The target was a head-tail connector protein, and the binder an antibody Fv. The site spanned a helical face of the target and its flanking loops.

Target sequence: MAETELLDDVKEFMKIDGDEENVTVKSLVMAAKPFIYSKTNYRFDYFKDLEGKPMENAQALLALKMLCLHWYENREPVGSGELIAMSLNSMIIHLQIEYGGFDYAAI

Starting design and first baseline: VH: QVQLVQSGAEVKKPGASVKVSCKASGYNFTNYTMHWVRQAPGQGLEWVGWIALNVRPMFYAQKFRGRVTMTRDTSISTAYMELSRLRSDDTAVYYCARVDDLDDSLVMDYWGRGTLVTVSS VL: QAVLTQPPSVSGAPGQRVTISCTGSSSNIGDDYDVHWYQQLPGTAPKLLIYGNNKRPSGVPDRFSGSKSGTSASLAITGLQAEDEADYYCQSADHDSPTMVFGGGTQLTVL

Backbone model:
């Protein structure tokens, strides 16, 4: 998914209209990708389709959008021991099972 | 015309707290995030964290988590950074910087002049 | 300390070309993160110089240019002038430091 398509997808999920909050949403996406990687070993922007465009796992995309929405609505800093919704935790666990042993350095 | 005006220098003892302000003018304050970056004397730049200016999300570097609090008051276009339990190695100039989206790059396009915080016994 | 490595100092004569390197790793520059450059004149705040690897904001002369390759980036300054004497910082993102990482800075001296 191209960068512009991802931003629009995240904004649509978060029910954000217009461009006034693009800096905030992009900042949340930038934080969400490494957070998911650190918890699951799933790496955004690694997997590509036949045209060389990012082809992301559907649960990883949903987890990213839910995490961005969570931080957008939350009054506490990202990563400060915050409570995460049960559905987000379930997706994190599923991604850990699927990607936890994946070796990005393998030929 | 974009301006970020920071509060004046502070001298603090170890264990105290400091709250630095950054007042913005010349642009729509809430459309951007505010980052805080510090520079110890003779040293390089060190990122502290950021705060969104129309909603509540904020993000602190792990080194400062638990000691830093970032807030804003949109009615006066002002961002704040508070650092608690100060140590002598917190002596630095603390900058606020606006982050903008320039051609799909998030960059610090305007900086405040800095606030010197000195921590000494 | 700094995630991105820069030489501590470089020097050049007026009119000459200098380059400043910024070496990262696969977790930052090598993970396709953009590199930005800031100029800090003595006694002043940093100022955006180059963004998006190679783009100049309005008001920055074209004698300043940037490039990125692999895990490294470079800032080039041609036609060196006395007022270019400053500290230069590269900045990127890192997937272990989710928003911002800075290089250690390079002091440019104009001889």
């Amino acid at each position: 998914m191209a960068e512009t398509e991802l931003l629009d997808d995240v904004k649509e999920f978060m029910k954000i209209d217009g461009d006034e909050e693009n800096v905030t949403v992009k900042s949340l996406v930038m934080a969400a990708k490494p957070f998911i990687y650190s918890k699951t070993n799933y790496r955004f922007d690694y997997f590509k389709d036949l045209e060389g465009k990012p082809m992301e796992n559907a649960q990883a995309l949903l987890a990213l959008k839910m995490l961005c929405l969570h931080w957008y609505e939350n009054r506490e800093p990202v990563g400060s021991g915050e409570l995460i919704a049960m559905s987000l935790n379930s997706m994190i666990i599923h991604l850990q099972i699927e990607y936890g042993g994946f070796d990005y350095a393998a030929i | 015309q974009v301006q970020l005006v920071q509060s004046g220098a502070e001298v603090k003892k170890p264990g105290a707290s400091v709250k630095v302000s950054c007042k913005a003018s010349g642009y729509n304050f809430t459309n951007y995030t505010m980052h805080w970056v510090r520079q110890a004397p003779g040293q390089g730049l060190e990122w502290v964290g950021w705060i969104a200016l129309n909603v509540r999300p904020m993000f602190y570097a792990q080194k400062f988590r638990g000691r830093v609090t970032m807030t804003r008051d949109t009615s006066i276009s002002t961002a704040y950074m508070e650092l608690s339990r100060l140590r002598s190695d917190d002596t630095a100039v603390y900058y606020c910087a606006r982050v903008d989206d320039l051609d799909d790059s998030l960059v610090m396009d305007y900086w405040g002049r800095g606030t010197l915080v000195t921590v000494s016994s | 300390q700094a995630v991105l490595t820069q030489p501590p100092s470089v020097s050049g004569a007026p009119g000459q070309r200098v380059t400043i390197s910024c070496t990262g790793s696969s977790s930052n520059i090598g993970d396709d993160y953009d590199v930005h450059w800031y100029q800090q004149l003595p006694g002043t705040a940093p100022k955006l110089l180059i963004y998006g690897n190679n783009k100049r904001p309005s008001g920055v002369p074209d004698r300043f240019s940037g490039s990125k390759s692999g895990t490294s980036a470079s800032l080039a300054i041609t036609g060196l002038q006395a007022e270019d004497e400053a500290d230069y910082y590269c900045q990127s993102a890192d997937h272990d430091s989710p928003t911002m990482v800075f290089g250690g800075g390079t002091q440019l001296t104009v001889l």

All structures and binding changes came from computational prediction, and none was measured at the bench. Numbering is sequential along each chain and follows no antibody scheme.

## Variant 1

The edits were heavy-chain N to D at position 31 and N to Y at 54, and light-chain P to A at 98. N31 had touched target E20, N54 had grazed target E21 and T24, and P98 had met target P34. Predicted binding verdict: worsened. No reliable pose emerged, though D31 may have been repelled by the acidic E20.

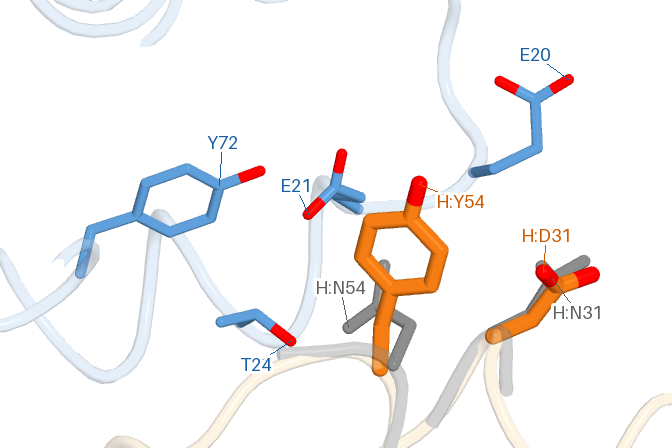
Heavy-chain N to Y at 54 and N to D at 31 near target E20 and E21, with old side chains gray, new ones orange and target residues blue. The close-ups each come from a single predicted structure, whose polar contacts are dashed; only those that persist from model to model count as bonds in the text.

## Variant 2

Heavy-chain A to S at position 52 and M to L at 58 came with light-chain P to I at 98. The old residues had touched target T24, P77 and P34, respectively. Introduced into the binder, the edits roughly conserved predicted affinity, and the baseline stayed. All three contacts persisted, and S52 hydrogen-bonded to T24. L58 kept a backbone hydrogen bond to target V78, which probably depended little on the side chain.

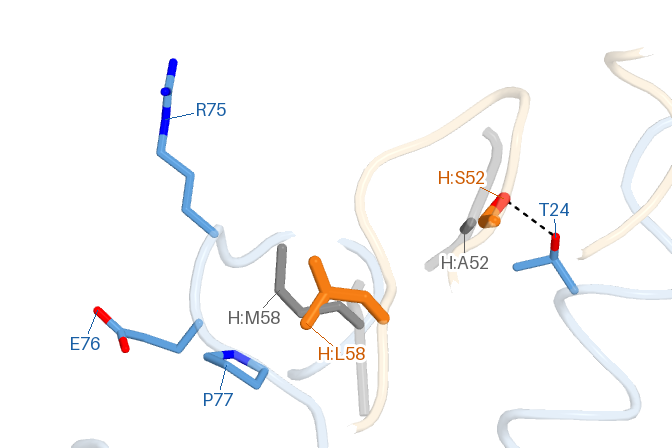
Heavy-chain M to L at 58 and A to S at 52, with target T24 and P77.

## Variant 3

The heavy-chain edits were N to S at position 31, T to N at 33, F to L at 59 and D to T at 101. N31 had touched target E20, T33 target V23, and F59 target A31 and V78, while D101 salt-bridged target K26. Against the baseline, this variant was a far weaker predicted binder. Its placement was uncertain, but removing a charge partner of K26 may have contributed.

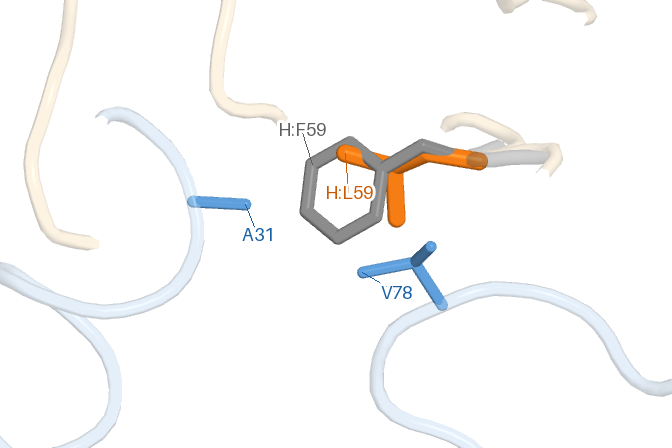
Heavy-chain F to L at 59, with target A31 and V78.

## Variant 4

Logged heavy-chain P to E at position 57, D to N at 101 and L to P at 106. P57 had rested on target L28 and Y72, D101 had paired with target K26, and L106 had covered target V23, K26, S27 and M30. Predicted affinity: much worse. No dependable pose resulted. Losing both a charge and a broad hydrophobic contact on one helix was a plausible cause.

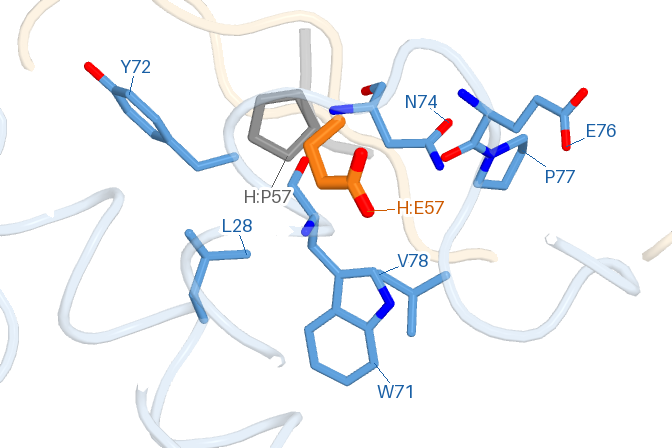
Heavy-chain P to E at 57, overlaid on the baseline pose near target L28 and Y72.

## Variant 5

The heavy-chain edits were N to K at position 54, V to I at 55 and P to K at 57. N54 had grazed target E21 and T24, V55 had touched target Y72, and P57 target L28 and Y72. Introducing them was predicted to raise binding, and this became the baseline.

K54 lay against target E21. I55 touched target T24, Y72 and R75, and its backbone hydrogen-bonded to R75. K57 rested on target W71 and hydrogen-bonded to the backbone of target N74 and E76. Lysine plausibly suited this spot, with a hydrocarbon stem for the ring and an amine for the carbonyls, although no edit was tested alone.

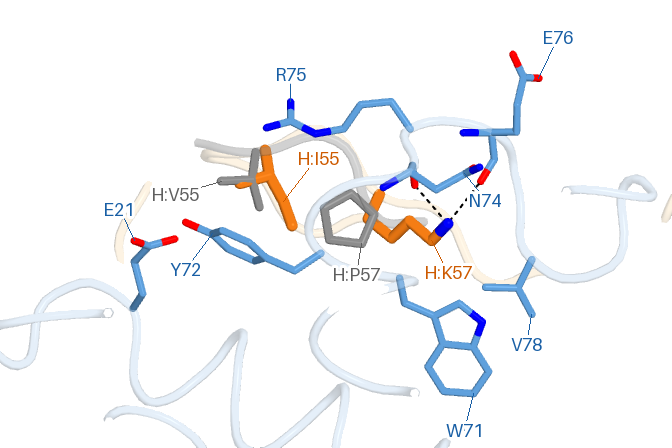
Heavy-chain P to K at 57 and V to I at 55, with target W71, Y72 and R75.

## Variant 6

The light-chain edits were A to F at position 93, H to Q at 95 and P to A at 98. A93 had skimmed target M30, H95 had touched target Y37, and P98 now lacked a consistent partner. The model said the interface strengthened, and all three were carried forward. F93 covered target M30 and P34, Q95 touched P34 and Y37, and A98 met P34. The added ring probably helped bury this nonpolar patch.

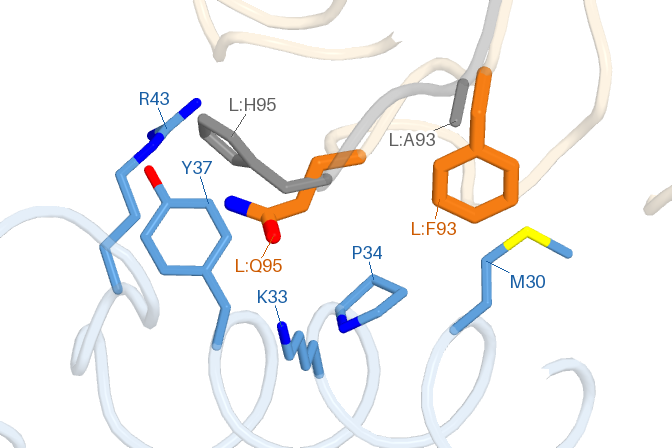
Light-chain H to Q at 95 and A to F at 93, with target M30, P34 and Y37.

## Variant 7

Heavy-chain K to Y at position 54 and F to V at 59 joined light-chain S to E at 27. K54 had touched target E21, F59 target L28, A31, W71 and V78, and the serine had grazed target R43. Predicted binding verdict: greatly worsened. Y54 still touched E21 and E27 salt-bridged R43, but V59 reached only V78. Reduced packing or the lost positive charge near E21 may have outweighed the new bridge.

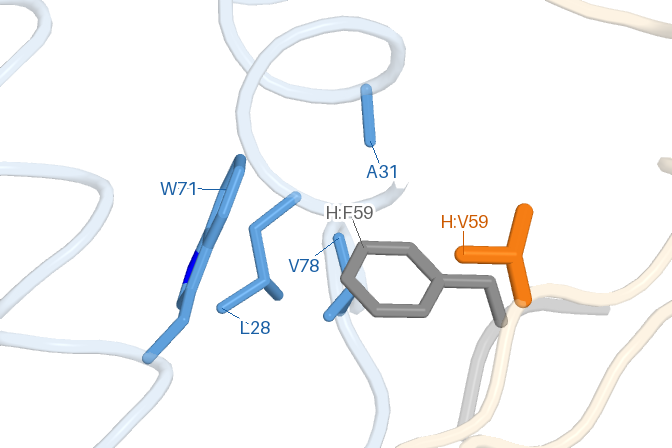
Heavy-chain F to V at 59, with target L28, A31, W71 and V78.

## Variant 8

The edits were heavy-chain N to L at position 31, Y to F at 32 and T to Y at 33, plus light-chain A to F at 98. N31 had touched target E20, Y32 and T33 had skimmed the helix around target V23, and A98 had met target P34. Once introduced, they severely compromised predicted affinity. The model settled on no pose, so crowding by the new rings at 33 and 98 remained a guess.

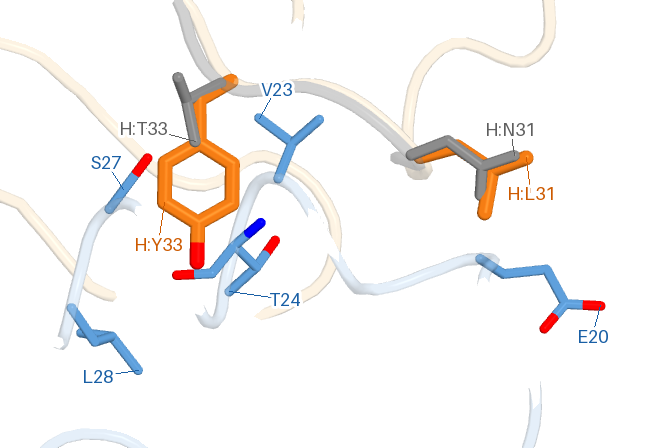
Heavy-chain T to Y at 33 and N to L at 31, overlaid on the baseline pose near target E20 and V23.

## Variant 9

The heavy-chain edits were Y to F at position 32, A to G at 52 and K to R at 57. Y32 and A52 had brushed target V23 and T24, while K57 engaged target W71 and E76 and salt-bridged target E82. The variant was modelled as a much weaker binder than the baseline, with no trustworthy pose. Arginine kept the charge, so its shape, or a loop loosened by glycine, may have mattered.

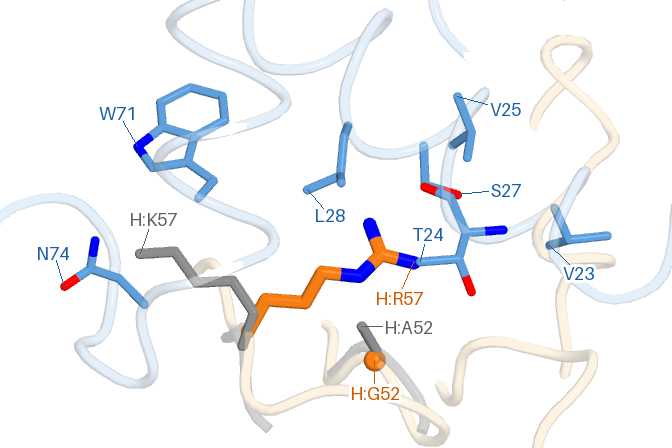
Heavy-chain K to R at 57 and A to G at 52, overlaid on the baseline pose near target T24 and W71.

## Variant 10

Logged heavy-chain N to R at position 31 and F to G at 59, with light-chain D to L at 96. N31 had touched target E20, F59 the hydrophobic patch around target A31, and D96 had grazed target Y37 and R43. Computed affinity: sharply worse. The contacts could not be read, but glycine probably left that patch uncovered.

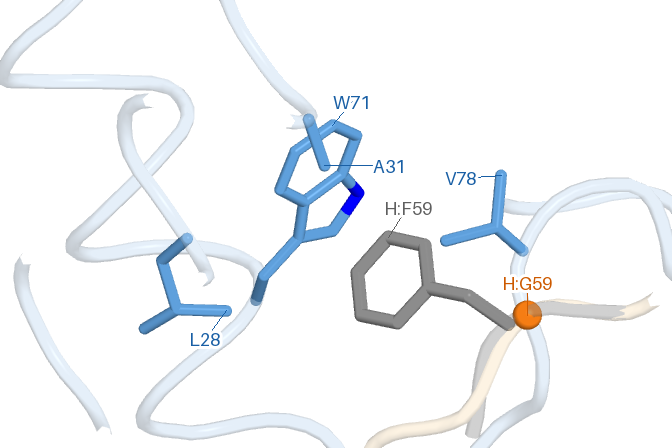
Heavy-chain F to G at 59, overlaid on the baseline pose near target A31 and W71.

## Variant 11

Heavy-chain N to R at position 31, R to G at 56 and V to L at 99 came with light-chain D to Y at 34. N31 had touched target E20, R56 had hydrogen-bonded to the target R75 backbone, V99 had grazed target V23, and D34 had no regular partner. Introducing the set was predicted to raise binding, making it the baseline.

R31 stayed on E20, while the other new residues made little or no contact. Heavy-chain I55 regained its backbone hydrogen bond to R75, and K57 engaged target N74 and R75. Moving positive charge away from R75 and toward E20 may have helped, as may a more flexible loop.

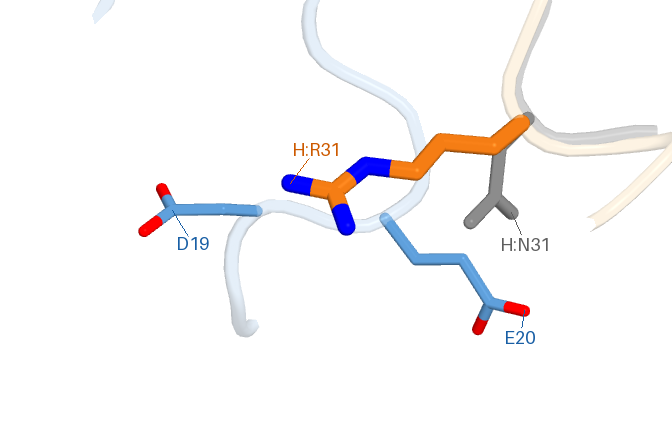
Heavy-chain N to R at 31, with target D19 and E20.

## Variant 12

The edits were heavy-chain I to V at position 55 and L to D at 106, and light-chain D to T at 32 and A to R at 98. I55 had engaged target T24, Y72 and R75, L106 target K26 and M30, D32 target D45 and K48, and A98 target P34. The model said the interface weakened greatly, and gave no firm pose. Charges beside nonpolar M30 and P34, and a lost salt bridge to K48, were possible causes.

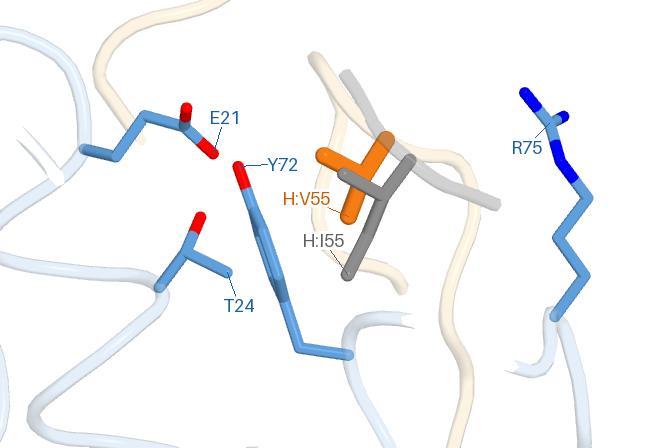
Heavy-chain I to V at 55, with target T24, Y72 and R75.

## Variant 13

Heavy-chain R to Y at position 31, A to V at 52 and F to E at 59 joined light-chain D to E at 96. The old residues had met target E20, T24 (faintly), A31 and R43, respectively. Predicted binding verdict: about steady, with the baseline retained. Each new residue kept its partner, and E96 added target Y37. Heavy-chain T33 gained a hydrogen bond to target S27 while heavy-chain K54 and I55 lost contacts, so the changes perhaps cancelled.

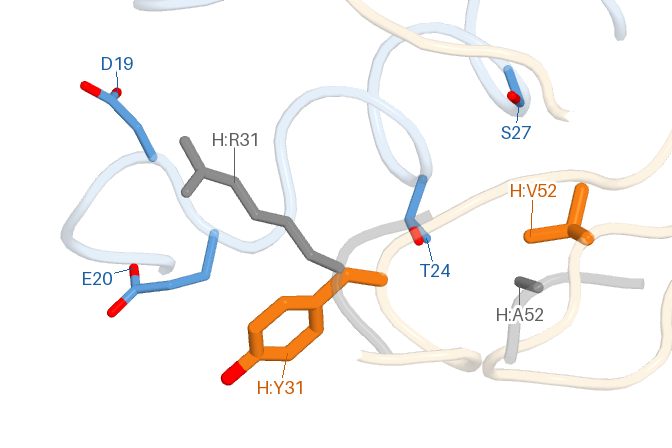
Heavy-chain R to Y at 31 and A to V at 52, with target E20 and T24.

## Variant 14

The edits were heavy-chain R to K at position 31, Y to W at 32 and D to G at 104, plus light-chain F to H at 93. R31 had touched target E20, Y32 had grazed target V23, D104 had salt-bridged target K26, and F93 had covered target M30 and P34. In the binder, they badly compromised expected affinity. K31 kept E20 and W32 settled against V23, but G104 lost the bridge and H93 lost P34. Heavy-chain K57 also parted from target E82, and these losses probably dominated.

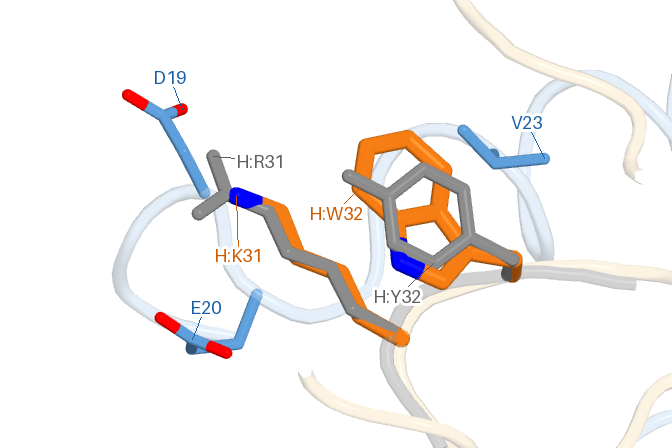
Heavy-chain R to K at 31 and Y to W at 32, with target E20 and V23.

## Variant 15

The heavy-chain edits were K to R at position 54, I to W at 55 and K to Y at 57. K54 had salt-bridged target E21, I55 had engaged target T24, Y72 and R75, and K57 had bonded to target N74, E76 and E82. Relative to the baseline, this was a far weaker predicted binder. R54 kept its bridge, W55 hydrogen-bonded to E21, and Y57 to the Y72 backbone. Both rings packed against the target, but apparently could not replace the polar network of K57.

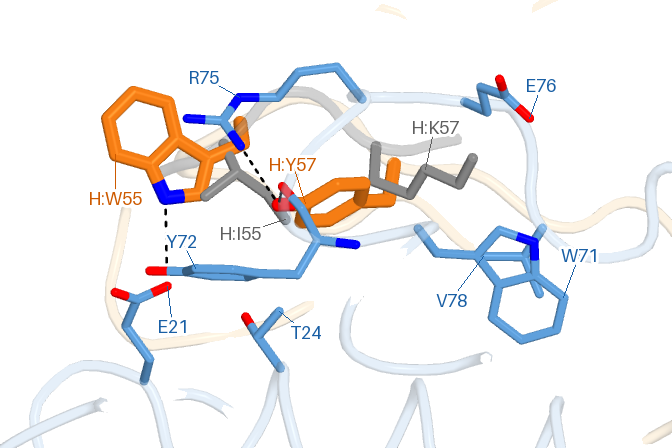
Heavy-chain K to Y at 57 and I to W at 55, with target E21, W71 and Y72.

## Variant 16

Logged heavy-chain R to K at position 31 and K to N at 57, with light-chain D to W at 96. R31 had touched target E20, K57 had bonded to target N74, E76 and E82, and D96 had salt-bridged target R43. Modelled affinity: much worse. K31 kept E20, N57 only hydrogen-bonded to the target W71 backbone, and W96 lay against target Y37 and R43. The lost salt bridges were the likely cost.

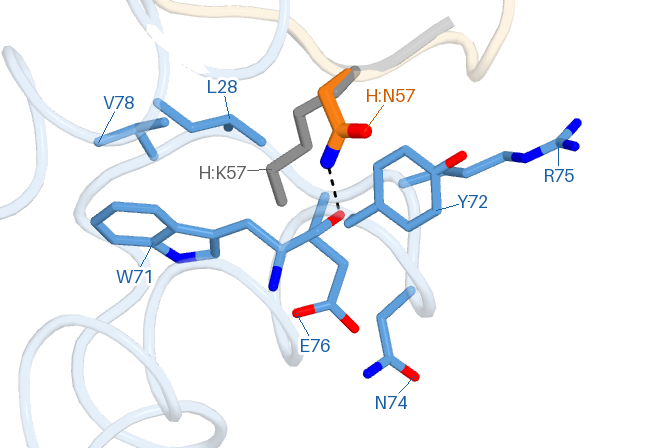
Heavy-chain K to N at 57, with target W71, N74 and E76.

## Variant 17

Heavy-chain T to W at position 33 came with light-chain D to Y at 96 and A to F at 98. The old residues had met target V23, R43 and P34, respectively. Introducing these was predicted to lower binding steeply. No credible pose emerged. The rings may have crowded the helices, and tyrosine offered R43 no counter-charge.

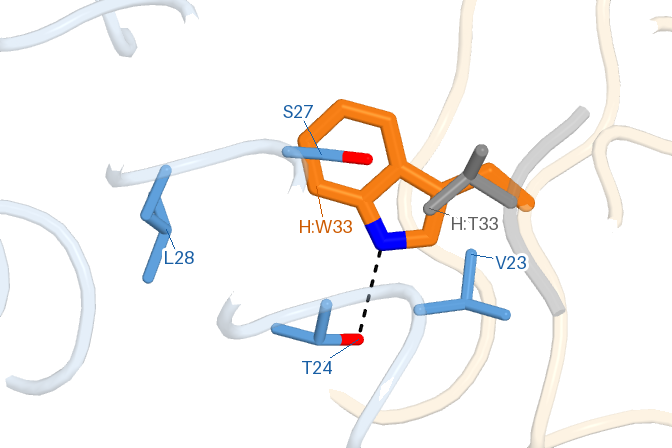
Heavy-chain T to W at 33, with target V23, T24 and S27.

## Final design

Variant 11 was the overall best, carrying the edits of variants 5, 6 and 11. It was predicted to bind far better than the start, with a confidently modelled interface.

Final sequence: VH: QVQLVQSGAEVKKPGASVKVSCKASGYNFTRYTMHWVRQAPGQGLEWVGWIALKIGKMFYAQKFRGRVTMTRDTSISTAYMELSRLRSDDTAVYYCARLDDLDDSLVMDYWGRGTLVTVSS VL: QAVLTQPPSVSGAPGQRVTISCTGSSSNIGDDYYVHWYQQLPGTAPKLLIYGNNKRPSGVPDRFSGSKSGTSASLAITGLQAEDEADYYCQSFDQDSATMVFGGGTQLTVL

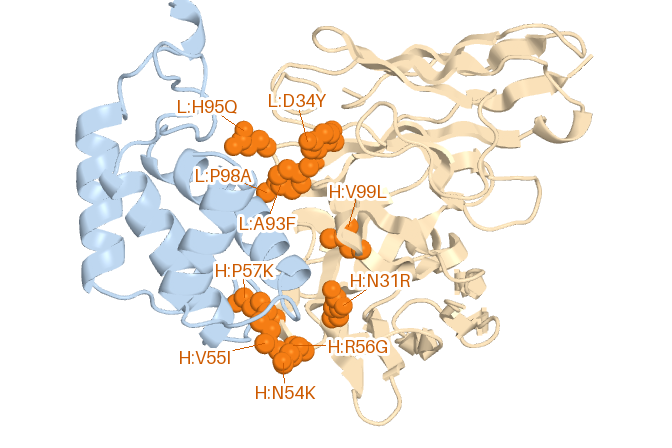
The final complex, with the target pale blue, the binder pale orange and side chains that differ from the start as orange spheres.

## What the predictions favored

Because edits always came in groups, these preferences are inferences. The predictions favored charges matched around the site: heavy-chain K54 for target E21, heavy-chain D101 and D104 for target K26, and light-chain acids at 32 and 96 for target K48 and R43. They favored nonpolar cover of target M30 and P34 by heavy-chain L106 and light-chain F93 and A98. Along target W71 to E82, they favored heavy-chain I55, the backbone of heavy-chain 58, and a slender, positive lysine at heavy-chain 57.

Changes to avoid, seen only in variants predicted to bind worse, included replacing that lysine, removing an acid facing target K26, and placing aromatic rings at heavy-chain 33 or light-chain 98. Leucine, valine and glycine at heavy-chain 59 also accompanied losses, although glutamate was tolerated in one combination, so a ring there did not appear essential.